The starting design was a 76-residue helical minibinder directed at a GCN5-related N-acetyltransferase from Rhodoferax ferrireducens.

Target sequence: MSLPNPHDAMQSLEQAIACGEVRLQKGRVDPTLWMTVDKPNGEMRLTYVRLEASKVVALVMAIACDPYESKPCFNLGYAVAEPCRRKGYAKEIVKSAIAEMKTGFGGAGIVEFYVEAIVGEDNLASIRVAEQVISTSFNSKPDGFTGVPIRQYLLRVAGDTVIHTPK

Starting binder: MLSREELYEKVIEILSNNEIPELEAIFAVGLEVSGYLKGLSKEERKEFWREFIKKLEESGVNRDAYSFFYEYIDDE

Modelled complex:
Amino acid sequence: MSLPNPHDAMQSLEQAIACGEVRLQKGRVDPTLWMTVDKPNGEMRLTYVRLEASKVVALVMAIACDPYESKPCFNLGYAVAEPCRRKGYAKEIVKSAIAEMKTGFGGAGIVEFYVEAIVGEDNLASIRVAEQVISTSFNSKPDGFTGVPIRQYLLRVAGDTVIHTPK
Amino acid sequence: MLSREELYEKVIEILSNNEIPELEAIFAVGLEVSGYLKGLSKEERKEFWREFIKKLEESGVNRDAYSFFYEYIDDE
């Protein structure tokens, strides 16, 4: 149910892009954002990525997790390449990815869903991003592997129902 | 829960709507179908996917929009 390590995903995606093995599509809300879908370990994953000269600058990954409040819920993982850190890229791409999800899923009839971020309490940078673009509050949960508590940030995404009138 | 025919109609509508980003449409279809397939045996899932892909081919939906799902016939 948890996402792969975002830094490993960045490396894998860069390799796939270099080999021409990935289909990239521009965002509709933000045409400077790229996105792709794949199926790691048999689970569908949607990835939003910032590129500079074929290098992954930042990414957001989304996979479906257990429904929350009987609505679809998507676990988000995010990362920024080391040379690009502390420049606002993580905050910006998470915000843009959620906007893309709202538009795209809304058009597909998923007009209300949640996004969640699971962040270790020792990850202050990721906590700051989650607090700024997901939720100012969180649920605490223990982590049996690291001994470091985790925080679950949740955001309800809903808005005007996007009614696509047939042409 | 949608009937099988209602599911097909919804999926065709999603994949035919060029107002939706193609990759998000593929992901949304995956969610709808995965819920429908819960509880089915491996053989029942394969049969569903064969019928589903045949329906998409017959409907004129862009092959790129559904080619991703061919993997489900072979794996699950």

The binder's second helix lay against the target's strands and the helix spanning Glu100 to Ala108. The loop leading into it reached target Arg28 and His164, while the fourth helix sat near target Arg23, Asp38 and Lys39. All structures here, and all judgments of whether binding rose, fell or held steady, came from computation rather than measurement. Each mutant was built on and compared with the best design so far, the baseline.

## Mutant 1

The changes were p.Glu19Lys, p.Glu24Gln and p.Phe27Lys. Binder Glu19 had touched target His164, Glu24 had hydrogen-bonded to Tyr48, and Phe27 had rested among Met44, Arg45, Leu46, Phe74 and Phe105. Computed binding went down, and no reliable pose emerged. Putting a charge into that largely hydrophobic pocket was a plausible cause, though it was not isolated.

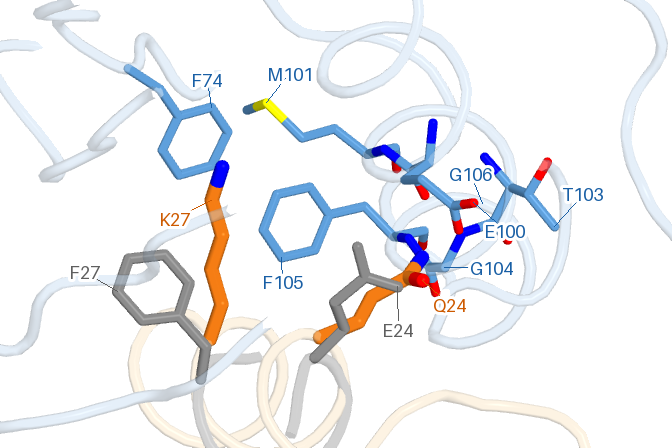
Binder p.Phe27Lys and p.Glu24Gln overlaid on the earlier pose near target Phe74, Glu100 and Phe105, with old side chains gray, new ones orange and target residues blue. Here and below, any dashes link polar atoms that lie close in one sampled model; the text goes by what most predictions agree on, which may be fewer bonds.

## Mutant 2

This combined p.Glu24Met, p.Phe27Asn, p.Gly30Asp and p.Leu31Lys, all in the second helix. Beyond the contacts of Glu24 and Phe27, binder Gly30 had grazed target Met44 and Leu31 had leaned on Phe74. The mutant came out behind in the prediction and could not be placed confidently. Making so much of a nonpolar face polar may have been responsible.

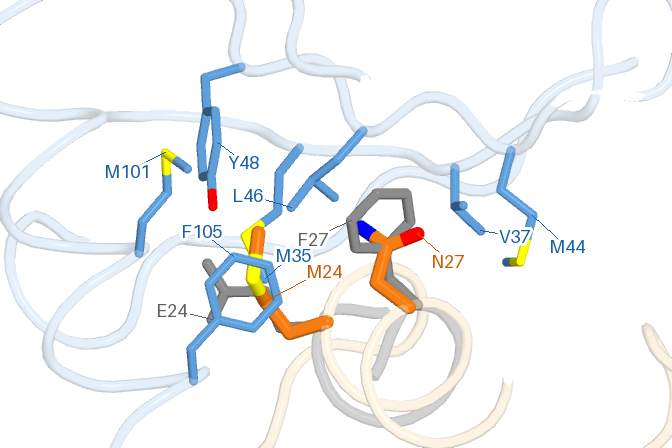
Binder p.Phe27Asn and p.Glu24Met overlaid on the earlier pose near target Met44, Leu46, Tyr48 and Phe105.

## Mutant 3

Here p.Glu19Asp shortened the loop residue that touched target His164. Computed binding was essentially unchanged. Asp19 found no lasting partner, and binder Glu22 lost its salt bridge to target Arg23, suggesting that neither interaction was critical.

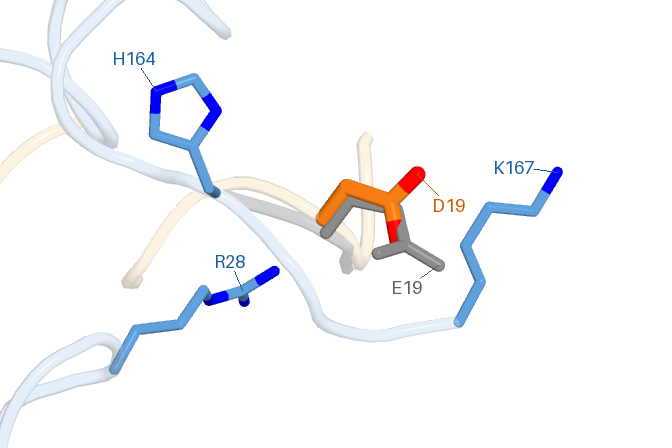
Binder p.Glu19Asp with target Arg28, His164 and Lys167.

## Mutant 4

The changes were p.Met1His, p.Glu19Gly and p.Ile73Met. Of the old residues, only Glu19 had a steady contact, with target His164. The set was predicted to stabilize the complex and became the baseline. None of the new residues held onto the target, but binder Glu22 gained a salt bridge to Arg28, while Ile20 and Pro21 lost packing. Glycine may have let the loop resettle, although no single change could be credited.

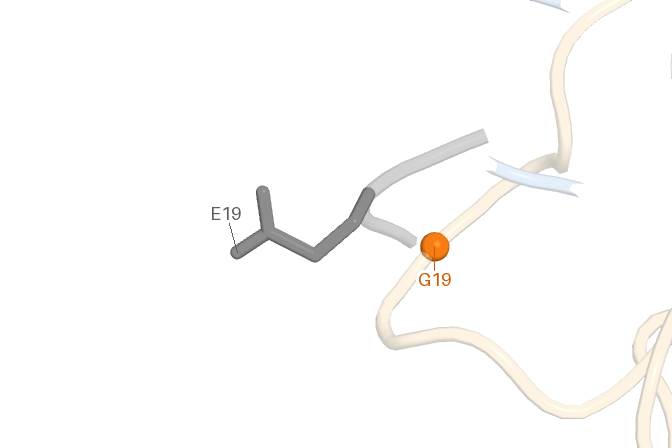
Binder p.Glu19Gly, with the old binder overlaid on the new pose and no target residue near enough to draw.

## Mutant 5

This mutant carried p.Glu24Phe, p.Phe27Trp, p.Tyr72Arg and p.Asp75Asn. Binder Glu24 had bonded to target Tyr48, Phe27 had occupied the pocket, Tyr72 had lain against Lys39, and Asp75 had no steady partner. Computed binding fell sharply, with no trustworthy pose. Two larger rings could have crowded the interface, and arginine near Lys39 might have added repulsion.

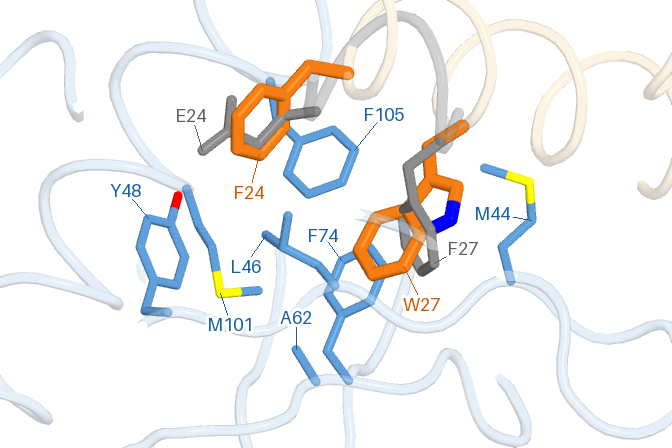
Binder p.Phe27Trp and p.Glu24Phe among target Leu46, Tyr48, Phe74 and Phe105.

## Mutant 6

In p.Ser34Gln, a second-helix serine that just brushed target Lys39 was lengthened. The change was expected to hurt. Gln34 made only glancing contact with Lys39, Gly42 and Met44, and binder Glu22 slipped off target Gly104. The extra length apparently bought nothing, but the contacts did not clearly explain the loss.

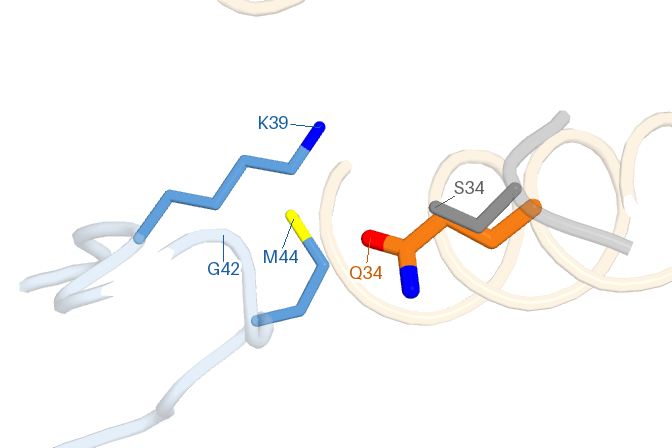
Binder p.Ser34Gln beside target Lys39, Gly42 and Met44.

## Mutant 7

Next came p.Glu24Ala, p.Phe27Asn, p.Ser34Val and p.Phe68Leu. The first two replaced the Tyr48 partner and the pocket ring; binder Ser34 had skimmed target Lys39, and Phe68 had skimmed Arg23 and Val37. The mutant finished far behind in the prediction, its placement uncertain. Losing a hydrogen bond and aromatic packing together was a likely reason.

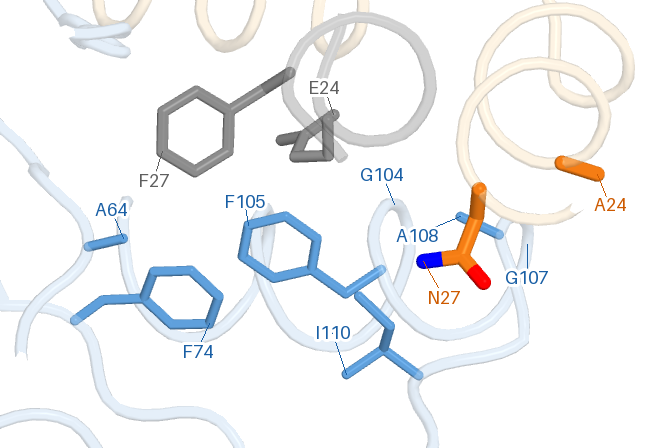
Binder p.Phe27Asn and p.Glu24Ala overlaid on the earlier pose near target Phe74, Phe105 and Ala108.

## Mutant 8

The changes were p.Asn62Ser, p.Phe69Met and p.Tyr72Leu, in and just before the fourth helix. Only Tyr72 had steadily touched the target, at Lys39. The prediction was about level with the baseline. Leu72 moved onto target Val37, Asp38 and Met44, while binder Ser34 and the Met73 backbone hydrogen-bonded to Lys39. This looked like an even trade of contacts, and it was not kept.

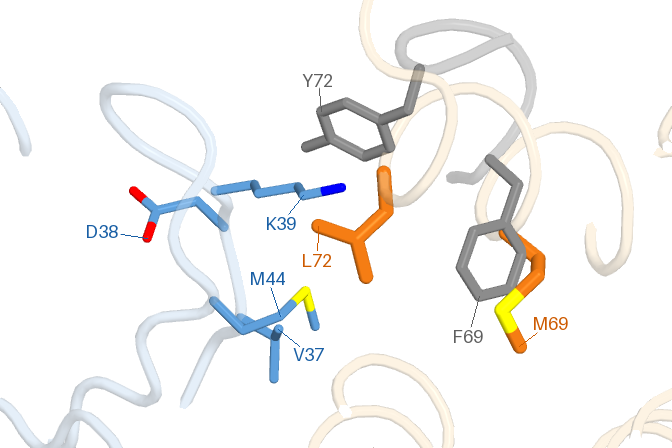
Binder p.Tyr72Leu and p.Phe69Met near target Val37, Asp38, Lys39 and Met44, with the old binder overlaid on the new pose.

## Mutant 9

Near the start of the second helix, p.Leu23Tyr replaced a leucine lying across target Gln25, Met35, Thr36 and Val37. Computed binding held steady, so leucine stayed. Tyr23 kept those contacts and hydrogen-bonded to the backbone of target Arg23. The site seemed to have room for a ring, with the extra bond perhaps only replacing one to water.

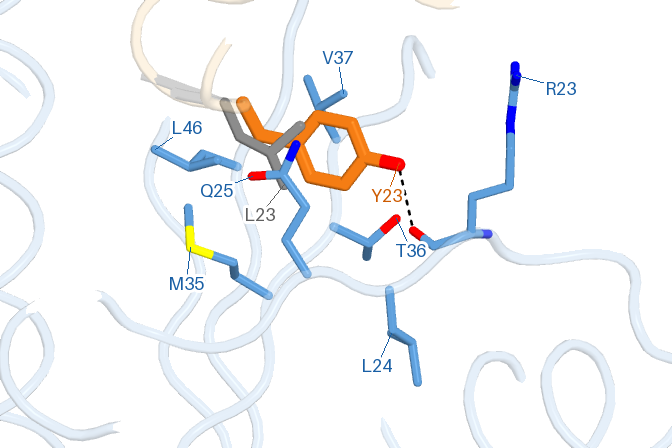
Binder p.Leu23Tyr with target Arg23, Gln25, Met35 and Val37.

## Mutant 10

With p.Ala28Ile, the second helix gained bulk where alanine had scarcely reached target Ala108 and Ile110. Computed binding went up, and this became the baseline. Ile28 nestled against both residues and also Phe105. The branched side chain probably filled a hydrophobic gap that a methyl group had left open.

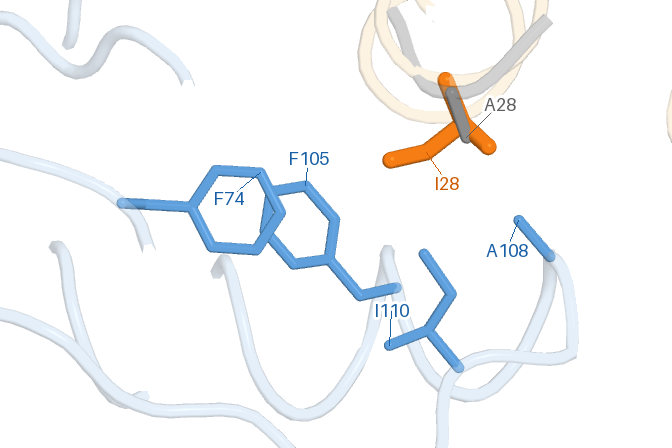
Binder p.Ala28Ile with target Phe74, Phe105, Ala108 and Ile110.

## Mutant 11

The single change was p.Leu23Pro. Binder Leu23 had covered target Gln25, Met35 and Thr36, with a backbone hydrogen bond to Gln25. The mutant came out far ahead in the prediction and was carried forward.

Pro23 covered the same patch plus Val37. Proline has no backbone NH to donate, and the bond to Gln25 now came from binder Glu22. The binder's Asn18 backbone also bonded to target Arg28, and Pro21 reached Met35. Proline often suits a helix's first turn, and better seating of the adjoining loop may have contributed.

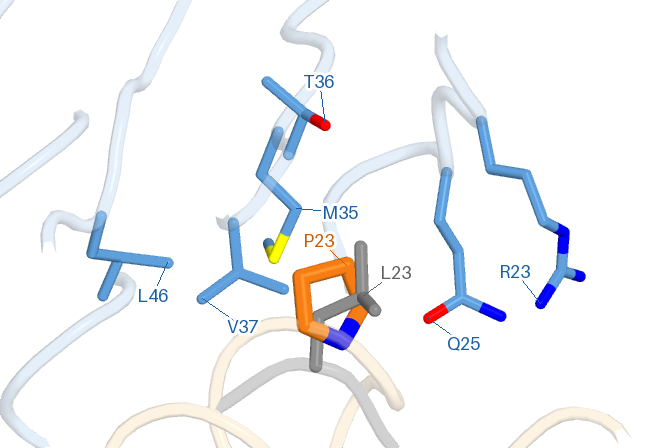
Binder p.Leu23Pro against target Gln25, Met35, Thr36 and Val37.

## Mutant 12

This grouped p.Gly19Ala, p.Pro23Leu, p.Phe27Tyr and p.Leu31Phe. Binder Gly19 had made a backbone bond to target Arg28, Pro23 had covered the Met35 strand, Phe27 had filled the pocket, and Leu31 had touched Met44 and Ala64. The combination was predicted to destabilize the complex severely and gave no dependable pose. Restoring Leu23 undid an earlier gain, and a buried hydroxyl at 27 could have added to the cost.

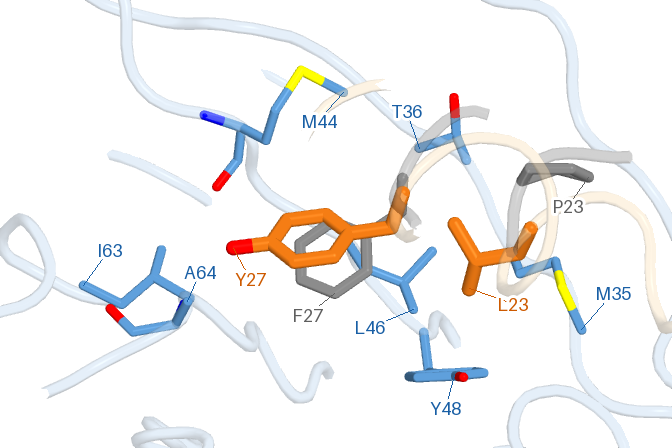
Binder p.Phe27Tyr and p.Pro23Leu overlaid on the earlier pose near target Met35, Met44, Leu46 and Ile63.

## Mutant 13

This time p.Tyr72Leu was made alone, removing the ring that lay on target Lys39. It fell behind in the prediction. Leu72 touched Asp38 instead, and the distant bond from binder Asn18 to target Arg28 disappeared, although Glu22 and Glu24 gained salt bridges there. In this background, leucine may have supported the lysine's aliphatic stem less well.

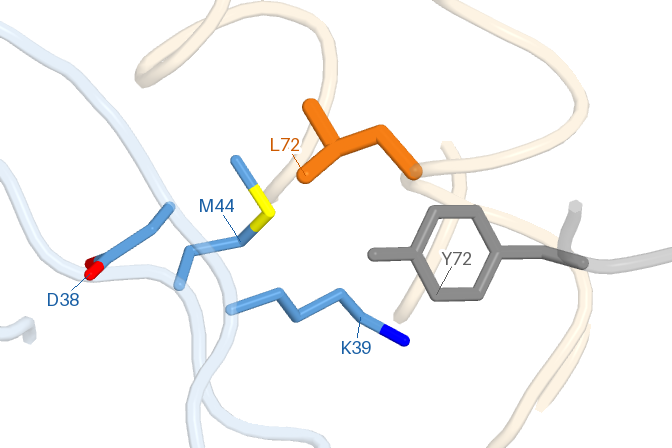
Binder p.Tyr72Leu near target Asp38, Lys39 and Met44, with the old binder overlaid on the new pose.

## Mutant 14

The change was p.Glu24Phe. Binder Glu24 had touched target Met35, Leu46 and Phe105 and hydrogen-bonded to Tyr48, while sitting near the like-charged Glu100. Computed binding dropped. Phe24 packed more widely, reaching Glu100, Met101 and Gly104, but could not make the Tyr48 bond. That bond appeared to be worth more than added packing and relief from repulsion.

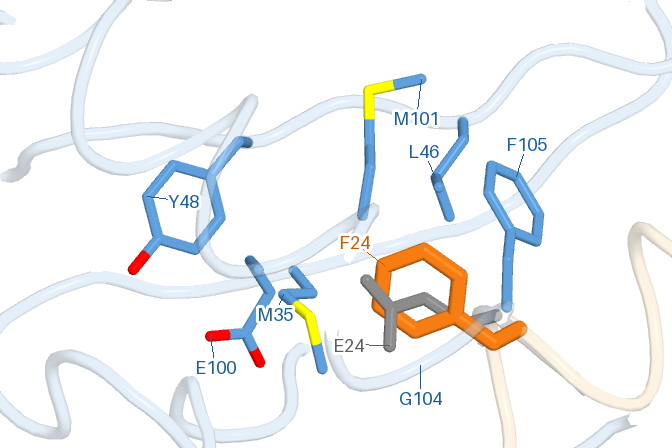
Binder p.Glu24Phe among target Met35, Tyr48, Glu100 and Phe105.

## Mutant 15

Here p.Glu24Arg, p.Ile28Val and p.Leu31Phe came together. Binder Glu24 had bonded to target Tyr48, Ile28 had touched Phe105, Ala108 and Ile110, and Leu31 had met Met44 and Ala64. The set was expected to hurt badly, and the pose shifted. Arg24 ended up near the positive target Arg28, Val28 no longer reached Phe105, and Phe31 moved to Ile110. Repulsion and poorer fit could both have contributed.

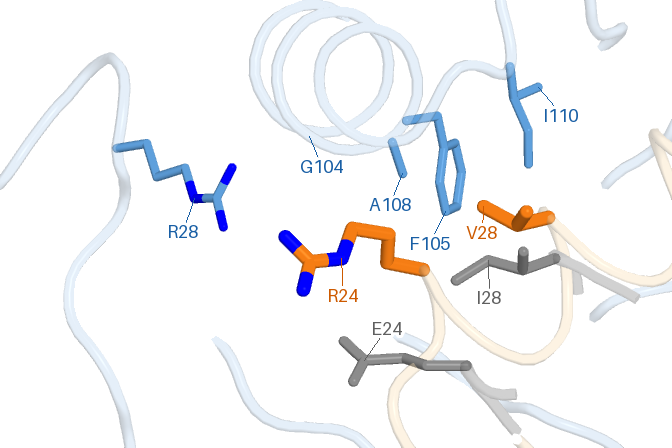
Binder p.Glu24Arg and p.Ile28Val near target Arg28, Phe105, Ala108 and Ile110, with the old binder overlaid on the new pose.

## Mutant 16

In p.Glu24Ser, the partner of target Tyr48 became small and neutral. Computed binding went down steeply. Ser24 touched Leu46, Gly104 and Phe105 but lost both Tyr48 and Met35, and the preceding loop shed contacts. Serine was presumably too short to make the bond, and it lacked the bulk with which phenylalanine may have partly compensated.

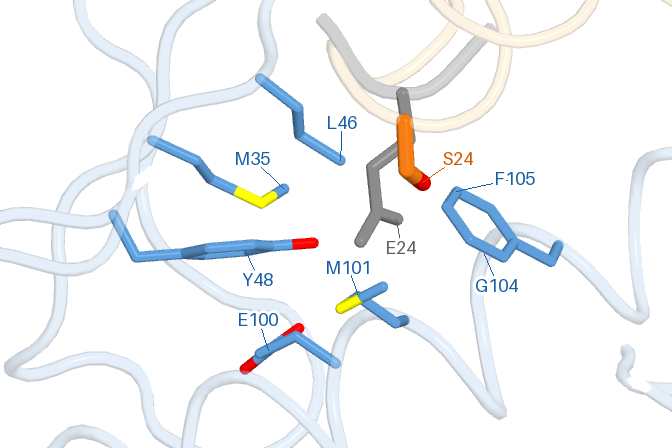
Binder p.Glu24Ser among target Leu46, Tyr48, Gly104 and Phe105.

## Mutant 17

With p.Pro23Met, a flexible chain replaced the ring lying on target Gln25, Met35, Thr36 and Val37. The prediction barely moved, and proline was retained. Met23 covered the same patch, reached target Arg23 and made a backbone bond to Gln25. Proline's rigidity thus seemed dispensable, and the contacts left its large advantage over leucine only partly explained.

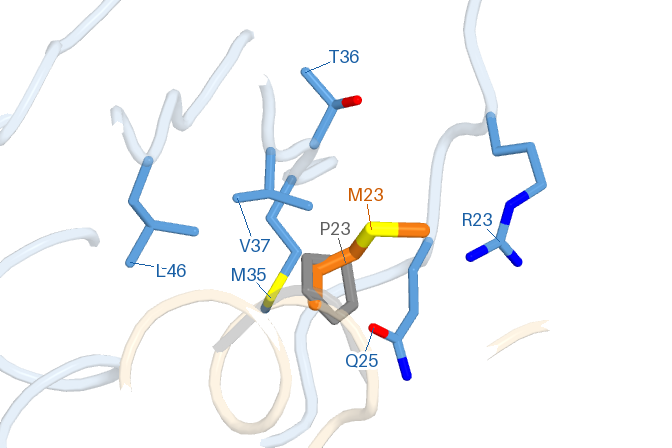
Binder p.Pro23Met with target Arg23, Gln25, Met35 and Val37.

## Mutant 18

The changes were p.Val11Ser, p.Glu32Gln, p.Asp64Tyr and p.Tyr72Leu. Binder Val11 and Glu32 had no steady contacts, Asp64 had formed a salt bridge with target Arg23, and Tyr72 had rested on Lys39. The mutant came out ahead in the prediction, and all its changes were kept.

Tyr64 packed against Arg23, as did binder Glu22. Leu72 stayed on Lys39, now joined by binder Phe68 and a salt bridge from Glu71, while Ser11 and Gln32 made no lasting contact. Because p.Tyr72Leu alone had been unfavorable, the gain probably depended on the accompanying changes.

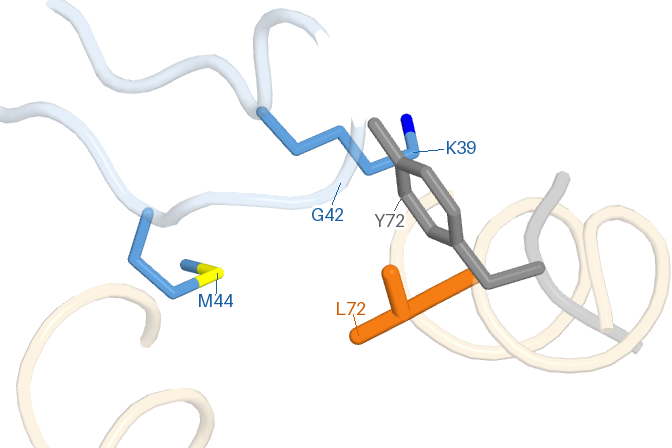
Binder p.Tyr72Leu with target Lys39, Gly42 and Met44.

## What the predictions favored

Mutant 18 was the best design overall, far ahead of the start in computed binding and with a confidently modelled interface. It carried p.Met1His, p.Val11Ser, p.Glu19Gly, p.Leu23Pro, p.Ala28Ile, p.Glu32Gln, p.Asp64Tyr, p.Tyr72Leu and p.Ile73Met.

Final binder: HLSREELYEKSIEILSNNGIPEPEAIFIVGLQVSGYLKGLSKEERKEFWREFIKKLEESGVNRYAYSFFYELMDDE

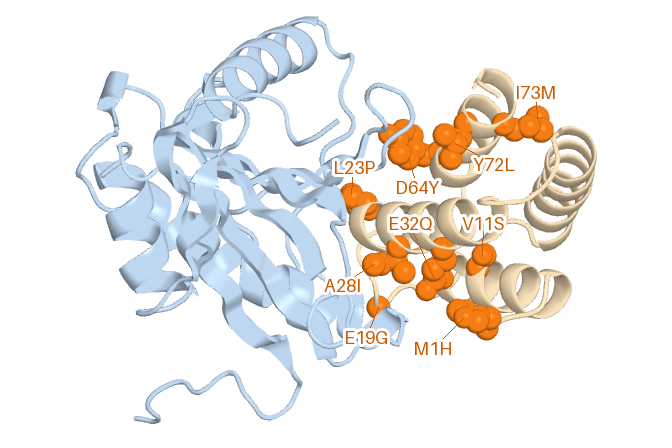
The final complex, with the target pale blue, the binder pale orange and side chains that differ from the start as orange spheres.

The predictions favored an interface carried by the binder's second helix. Position 23 did best with proline or methionine over the target's Met35 to Val37 strand. Position 24 wanted glutamate reaching target Tyr48, despite nearby Glu100, and position 28 wanted isoleucine against Phe105, Ala108 and Ile110. Phe27, in the pocket lined by target Met44, Leu46, Phe74 and Phe105, and neighboring Leu31 were best left alone. Every mutant altering either fared worse, though neither was changed in isolation.

At the edges, the favored design had glycine at binder position 19, backbone bonds to target Gln25 and Arg28, and packing plus acidic partners for target Arg23 and Lys39. Leucine at binder position 72 depended on context. The predictions argued against trading away the Tyr48 hydrogen bond, lengthening Ser34 to glutamine and, more tentatively, putting polar groups or larger rings on the helix's hydrophobic face.